The target was peptidyl-tRNA hydrolase from Candidatus Bathyarchaeota archaeon.

Target sequence: MNKEKRKGQKDTPQPFGYKQAIILRIDLNMSCGKAAVQACHGAVSASEETKKRHPQWFRNWMQEGQRKIVLKANSKEELQELEKKAKKLDIPTYLVSDMGLTELPPGTITALGIGPAPSNLIDKVTGTLSLY

Starting minibinder sequence: QSRMERPVNILAADAEPEELDEMLAYARKLGSPEAVRLVSDYARDPEEVSPGKIISALERGWEAQQ

In silico complex, binder last:
Amino acid sequence: MNKEKRKGQKDTPQPFGYKQAIILRIDLNMSCGKAAVQACHGAVSASEETKKRHPQWFRNWMQEGQRKIVLKANSKEELQELEKKAKKLDIPTYLVSDMGLTELPPGTITALGIGPAPSNLIDKVTGTLSLY
Amino acid sequence: QSRMERPVNILAADAEPEELDEMLAYARKLGSPEAVRLVSDYARDPEEVSPGKIISALERGWEAQQ
């Protein structure tokens, strides 16, 4: 066991090296379909940013099956805080704006895509946010 | 099949001093001057280098050995 020296890691091995986190604003009360589309916007745009800035992360994530987790946030400010944390770790992000036909004001920030990135770095950003 | 594990599997760390020494040793085994420099800079001043940049440099060094 050559890996016994990794500190701070839980004893449970992680099944995937890379993942992407998608954070949806539940305070907006988006319908399931609307929320799904916003999550897709975040996933595509954040992954394109990662392909540009960390191509190894993107390739490895693609090879592992594009694991994603979708989490809840309660405000735009919470999304901006998460974006700031991710940027400090050099993880690419994308803030999703709703510019479509909806009851929300144009330009409403609805979601945040984070990564893909090493799973342990994603965990440092997302902490204990609840799954959507 | 290399004996060296992929960098992503060894960088789960809170920045404990022991883990920085292990990262530096790993970077040296890779023979990656870039990775050695980045880990060293991070150890001296964590705000100078982000962890993501370190992981990417280690990954480049690892891929170069394949």

All structures and effects on binding described here were predicted by a model, so they are plausible estimates rather than measurements.

## Mutant 1: Glu59

Arginine in place of Glu59, in the binder's fourth helix, ranked worse than the starting design, which remained the parent. The glutamate had hydrogen-bonded to target Tyr18 and Trp57 and rested against Tyr18 and Gln56, whereas the mutant could not be placed reliably. This site probably needs a hydrogen-bond acceptor, which an arginine side chain cannot supply.

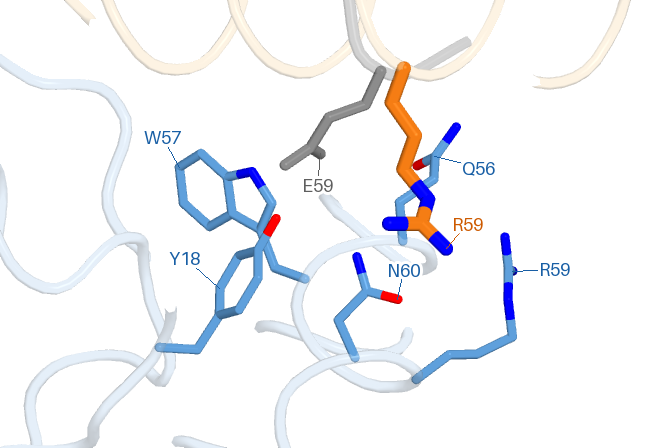
Arginine (orange) in place of Glu59 (gray), overlaid on the parent's pose, with target Tyr18, Gln56 and Trp57 in blue. Each close-up shows one of several predicted models, with close polar atoms joined by dashes; only those that persist from model to model count as bonds in the text.

## Mutant 2: Ala12 and Glu18

Threonine in place of Ala12 in the first helix, with glycine in place of Glu18 in the second, was predicted to impair binding. Ala12 had only grazed target Asn120, and Glu18 had made no lasting contact. No dependable pose emerged. Glycine can destabilize a helix, but this pair could not show which change was responsible.

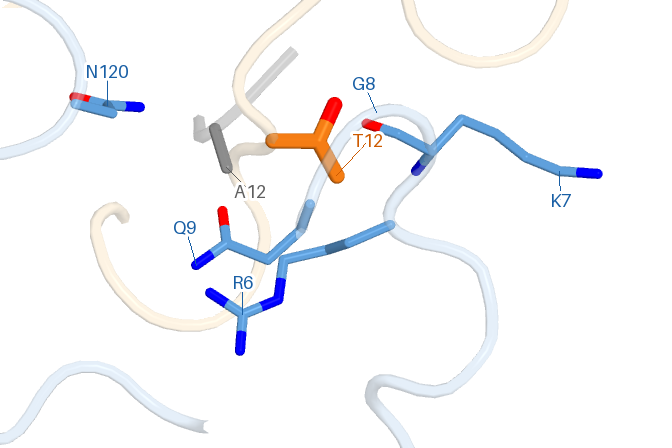
Threonine in place of Ala12, overlaid on the parent's pose, near target Arg6, Gln9 and Asn120.

## Mutant 3: Ala12

Threonine in place of Ala12, made alone, also scored below the parent, again with an uncertain pose. The glycine was therefore not needed for a loss. Threonine is bulkier and less suited to a helix than alanine, although the faint original contact with target Asn120 explained little.

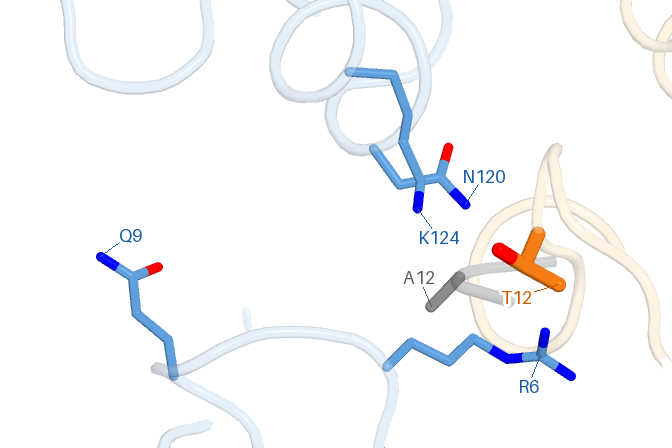
Threonine in place of Ala12, with target Arg6, Gln9, Asn120 and Lys124.

## Mutant 4: Glu63

With alanine in place of Glu63 in the fourth helix, the modelled interaction became weaker. Glu63 had formed a salt bridge with target Arg59, which a short, uncharged side chain cannot do. Losing that pairing may explain why the mutant had no well-defined position on the target.

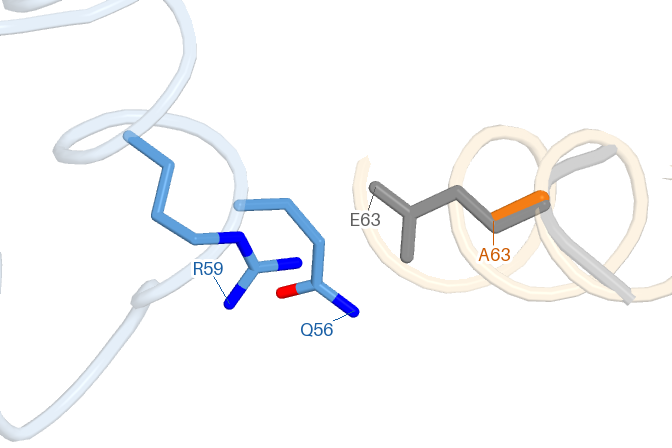
Alanine in place of Glu63, overlaid on the parent's pose, beside target Gln56 and Arg59.

## Mutant 5: Pro7 and Ala12

Phenylalanine in place of Pro7 and threonine in place of Ala12, both in the first helix, together ranked far better than the parent. The binder shifted, and Thr12 came to lie against target Lys124. Binder Val8 left target Gly17, Tyr18 and Pro118, while binder Met4 settled on target Pro15 and Phe16, and binder Glu5 also reached Phe16.

Since the threonine alone had been unfavorable, the change at position 7 made the difference, though whether it needed Thr12 was untested. Phe7 had no steady contact with the target, so its effect was probably indirect. Proline lacks the backbone amide hydrogen used in helical bonding, and removing it may have let the helix sit differently. Both changes were carried into the new parent.

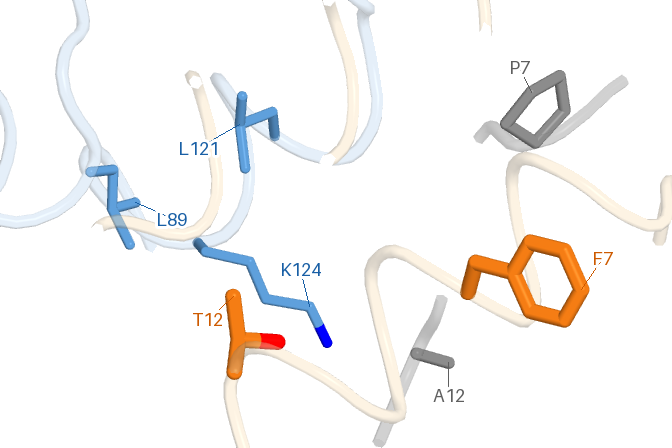
Phenylalanine in place of Pro7 and threonine in place of Ala12, with the old binder overlaid on the new pose, and target Leu89, Leu121 and Lys124.

## Mutant 6: Met4

Leucine in place of Met4 in the first helix was predicted to be neutral and was not kept. Leucine covered target Pro15 and Phe16 as methionine had, suggesting that either hydrophobic side chain suited these nonpolar rings. A new hydrogen bond from binder Glu63 to target Asn60 brought no evident advantage.

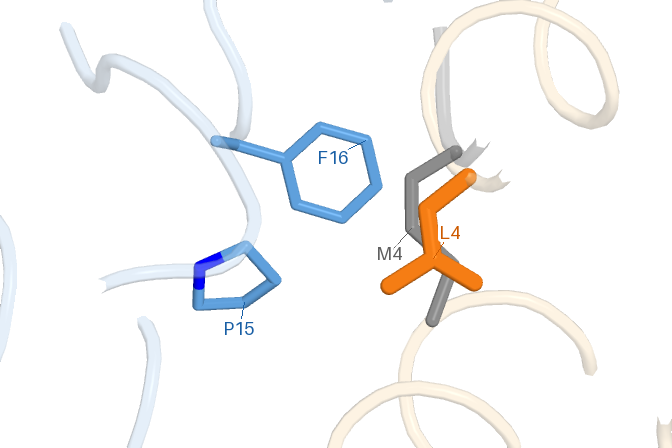
Leucine in place of Met4, beside target Pro15 and Phe16.

## Mutant 7: Glu5 and Ser50

Leucine in place of Glu5 in the first helix, with aspartate in place of the loop residue Ser50, scored far below the parent. Glu5 had leaned on target Phe16 and Asn120, with a backbone hydrogen bond to the latter, while Ser50 had brushed target Lys88, Leu89 and Asp90. The mutant's placement was unreliable. Leucine may have fitted poorly, or aspartate may have repelled Asp90, but the effects could not be separated.

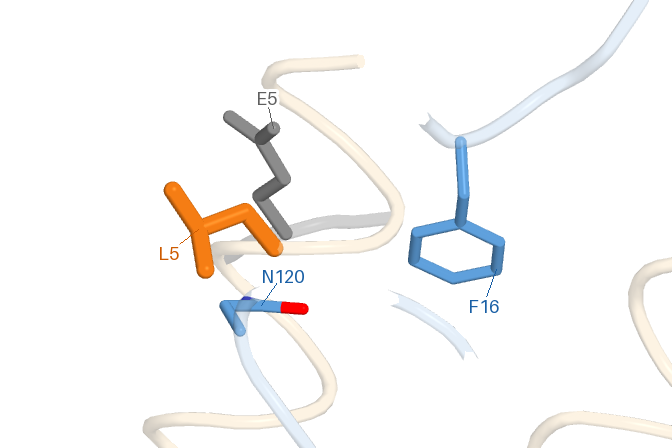
Leucine in place of Glu5, overlaid on the parent's pose, with target Phe16 and Asn120.

## Mutant 8: Glu5 and Gln66

Valine in place of Glu5, with glutamate in place of the terminal Gln66, was predicted to be strongly deleterious. Valine kept the packing and backbone hydrogen bond with target Asn120 but no longer reached Phe16. Position 66 had no stable contact in either design, making the shorter valine the likelier, though unproven, cause.

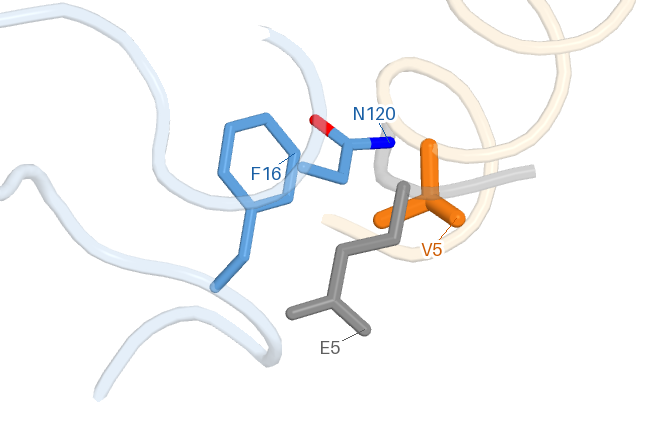
Valine in place of Glu5, with target Phe16 and Asn120.

## Mutant 9: Arg3 and Ser56

Threonine in place of Arg3 in the first helix and leucine in place of Ser56 in the fourth made the modelled interaction much weaker. Arg3 had no regular partner on the target, but Ser56 had hydrogen-bonded to target His54 and Gln56. No trustworthy pose was found. A bulky side chain without a hydroxyl probably suited this polar site poorly, although the change at position 3 may have contributed.

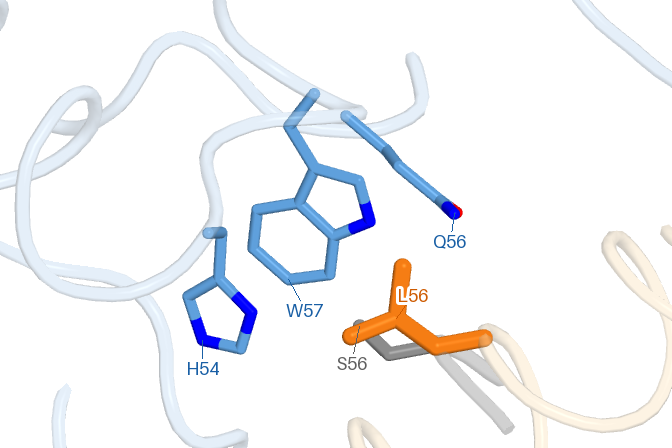
Leucine in place of Ser56, near target His54, Gln56 and Trp57.

## Mutant 10: Arg60

Phenylalanine in place of Arg60 in the fourth helix ranked worse. Arginine had only skimmed target Gln56, and phenylalanine found no lasting contact. However, neighboring Glu59 lost its hydrogen bond to target Gln56, and binder Glu5 came away from target Phe16. A residue at the interface's edge may thus help to position others.

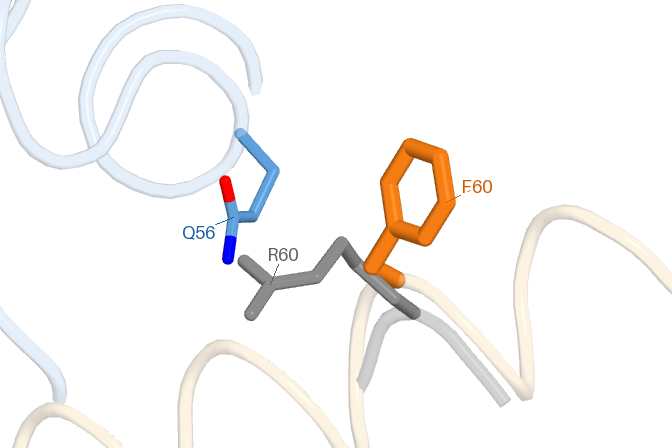
Phenylalanine in place of Arg60, beside target Gln56.

## Mutant 11: Glu5

Arginine in place of Glu5 was predicted to impair binding. The backbone hydrogen bond to target Asn120 survived, but packing against Phe16 and Asn120 did not. As the pose shifted, binder Ser50 gained contact with target Leu89, yet binder Met4 left target Pro15, and binder Val8 and Ile55 left target Phe16. This single change suggested that glutamate helped to seat the binder around Phe16, consistent with the leucine and valine mutants.

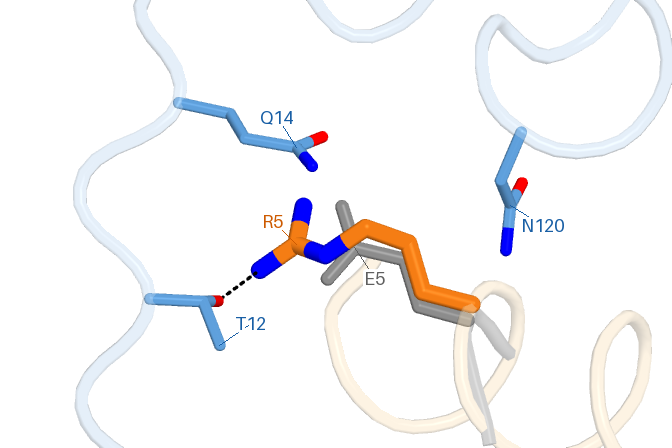
Arginine in place of Glu5, with the old binder overlaid on the new pose, and target Thr12, Gln14 and Asn120.

## Mutant 12: Arg3 and Thr12

The mutant with glutamate in place of Arg3 and valine in place of binder Thr12 scored below the parent. Position 3 still had no steady contact. Valine stayed against target Lys124 and added a backbone hydrogen bond to it, while target Asn120 gained a hydrogen bond with binder Asn9 and lost the backbone bond with Glu5. That exchange, the missing hydroxyl or the charge reversal at position 3 could each have mattered.

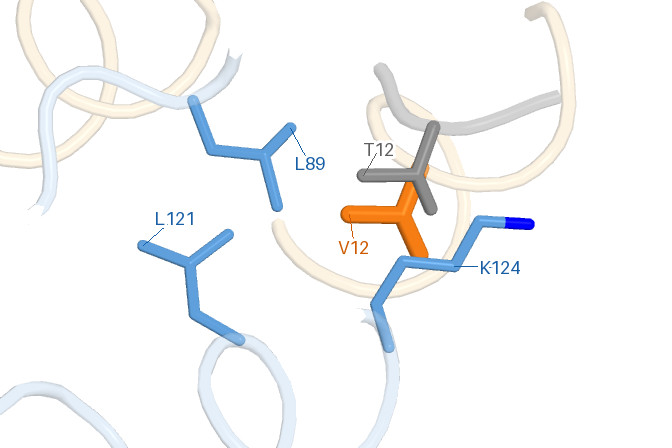
Valine in place of binder Thr12, with target Leu89, Leu121 and Lys124.

## Mutant 13: Thr12

Aspartate in place of binder Thr12 ranked far worse. It remained against target Lys124 and even formed a salt bridge with it, but binder Met4 lost contact with target Pro15. The contacts did not fully explain so large a decline. Possibly the cost of stripping water from a carboxylate here outweighed the new ion pair.

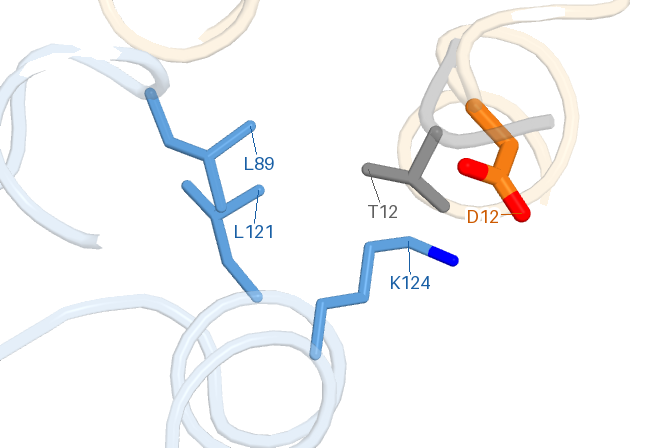
Aspartate in place of binder Thr12, with target Leu89, Leu121 and Lys124.

## Mutant 14: Asn9

Aspartate in place of Asn9 in the first helix was predicted to improve binding, and this mutant became the parent. A hydrogen bond to target Lys124 became a salt bridge, and binder Ser50 settled against target Leu89. Aspartate has nearly the shape of asparagine, so it probably added charge attraction where the geometry already suited a polar contact. Pairing with the same lysine had thus given opposite outcomes from sites about a helical turn apart.

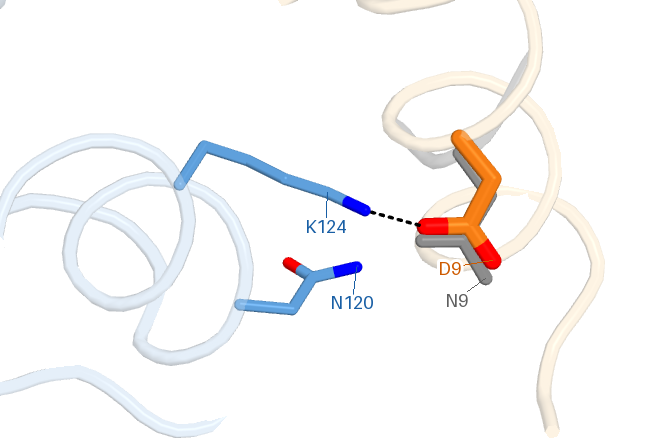
Aspartate in place of Asn9, beside target Asn120 and Lys124.

## Mutant 15: Thr12

With serine in place of binder Thr12, the modelled interaction became far weaker. Serine still touched target Lys124, and binder Trp62 gained contact with the target's own Thr12. However, binder Glu5 lost its packing on target Phe16 and its backbone bond to Asn120, and binder Ser50 left target Leu89. Serine keeps threonine's hydroxyl but lacks its methyl group, so a branched shape probably mattered in this pose, in keeping with the milder loss of the valine mutant.

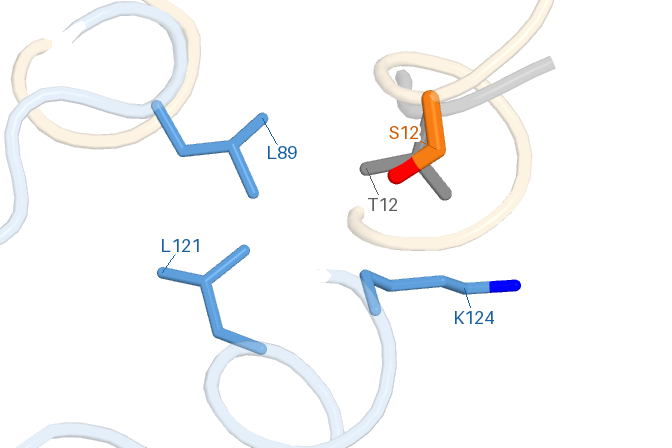
Serine in place of binder Thr12, with target Leu89, Leu121 and Lys124.

## Mutant 16: Ser2 and Asp9

Alanine in place of Ser2 in the opening loop, with glutamate in place of Asp9, was predicted to be deleterious. Position 2 lost a glancing contact with target Pro15. Glutamate preserved the salt bridge to target Lys124, but binder Ser50 parted from target Leu89. The longer acid may have nudged the binder, although neither change was tested alone.

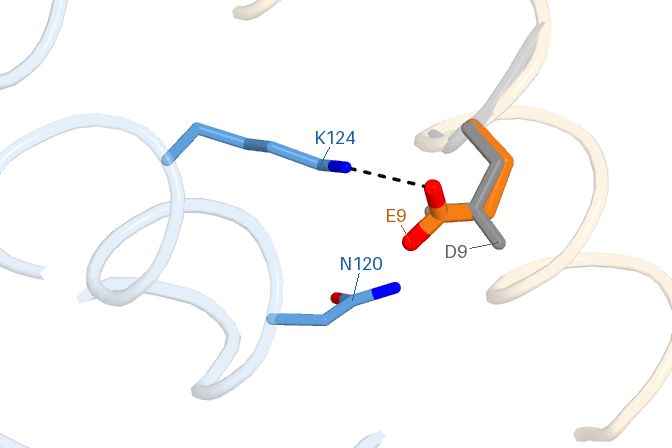
Glutamate in place of Asp9, beside target Asn120 and Lys124.

## Mutant 17: Met4

Glutamine in place of Met4 scored below the parent. It still lay on target Pro15 and Phe16, and binder Ser50 gained a hydrogen bond to the backbone of target Lys88, but binder Glu5 lost contact with Phe16. Because leucine had been tolerated, the polar amide was probably a poorer match for these rings.

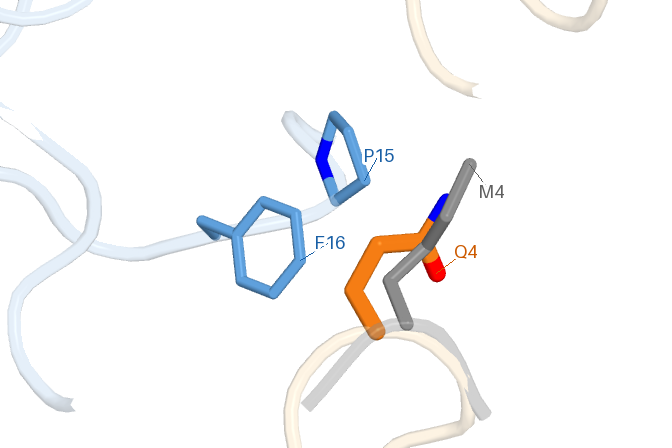
Glutamine in place of Met4, beside target Pro15 and Phe16.

## What the predictions favored

The best design was mutant 14, which ranked far better than the start and had a confidently predicted interface. It carried phenylalanine in place of Pro7, aspartate in place of Asn9 and threonine in place of Ala12.

Final sequence: QSRMERFVDILTADAEPEELDEMLAYARKLGSPEAVRLVSDYARDPEEVSPGKIISALERGWEAQQ

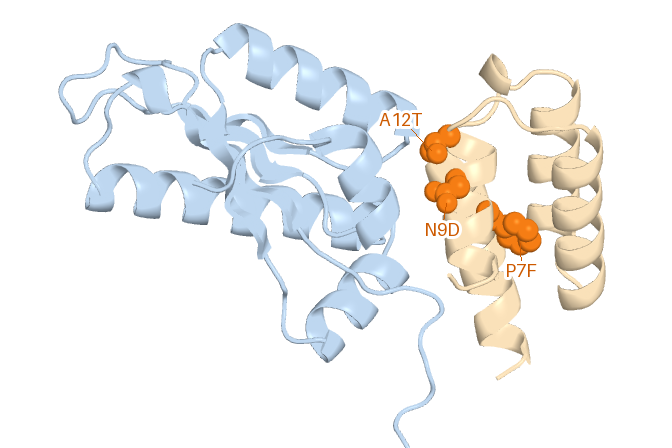
The final complex, with the target in pale blue, the binder in pale orange, and the changed side chains Phe7, Asp9 and Thr12 as orange spheres.

In the binder's first helix, the predictions favored methionine or leucine at position 4 for target Pro15 and Phe16, and glutamate at 5 for Phe16 and Asn120. Target Lys124 was best met by aspartate at 9 and threonine at 12, the latter accompanied by phenylalanine rather than proline at 7. In the fourth helix, they favored keeping a small hydrogen-bonding residue at 56 for target His54 and Gln56, an acceptor such as glutamate at 59 for Tyr18, Gln56 and Trp57, and an acid at 63 for Arg59.

Other interface residues were never varied alone, so their preferences remained unknown. Binder Val8 and Ile55 rested on target Phe16, binder Trp62 covered target Pro13 to Pro15, and binder Ser50 to Gly52 met target Leu89.

The predictions disfavored arginine at binder positions 5 and 59, glutamine at 4, serine or aspartate at 12, phenylalanine at 60 and alanine at 63. More broadly, they favored preserving the packing around target Pro15 and Phe16 over gaining a hydrogen bond or salt bridge at its expense.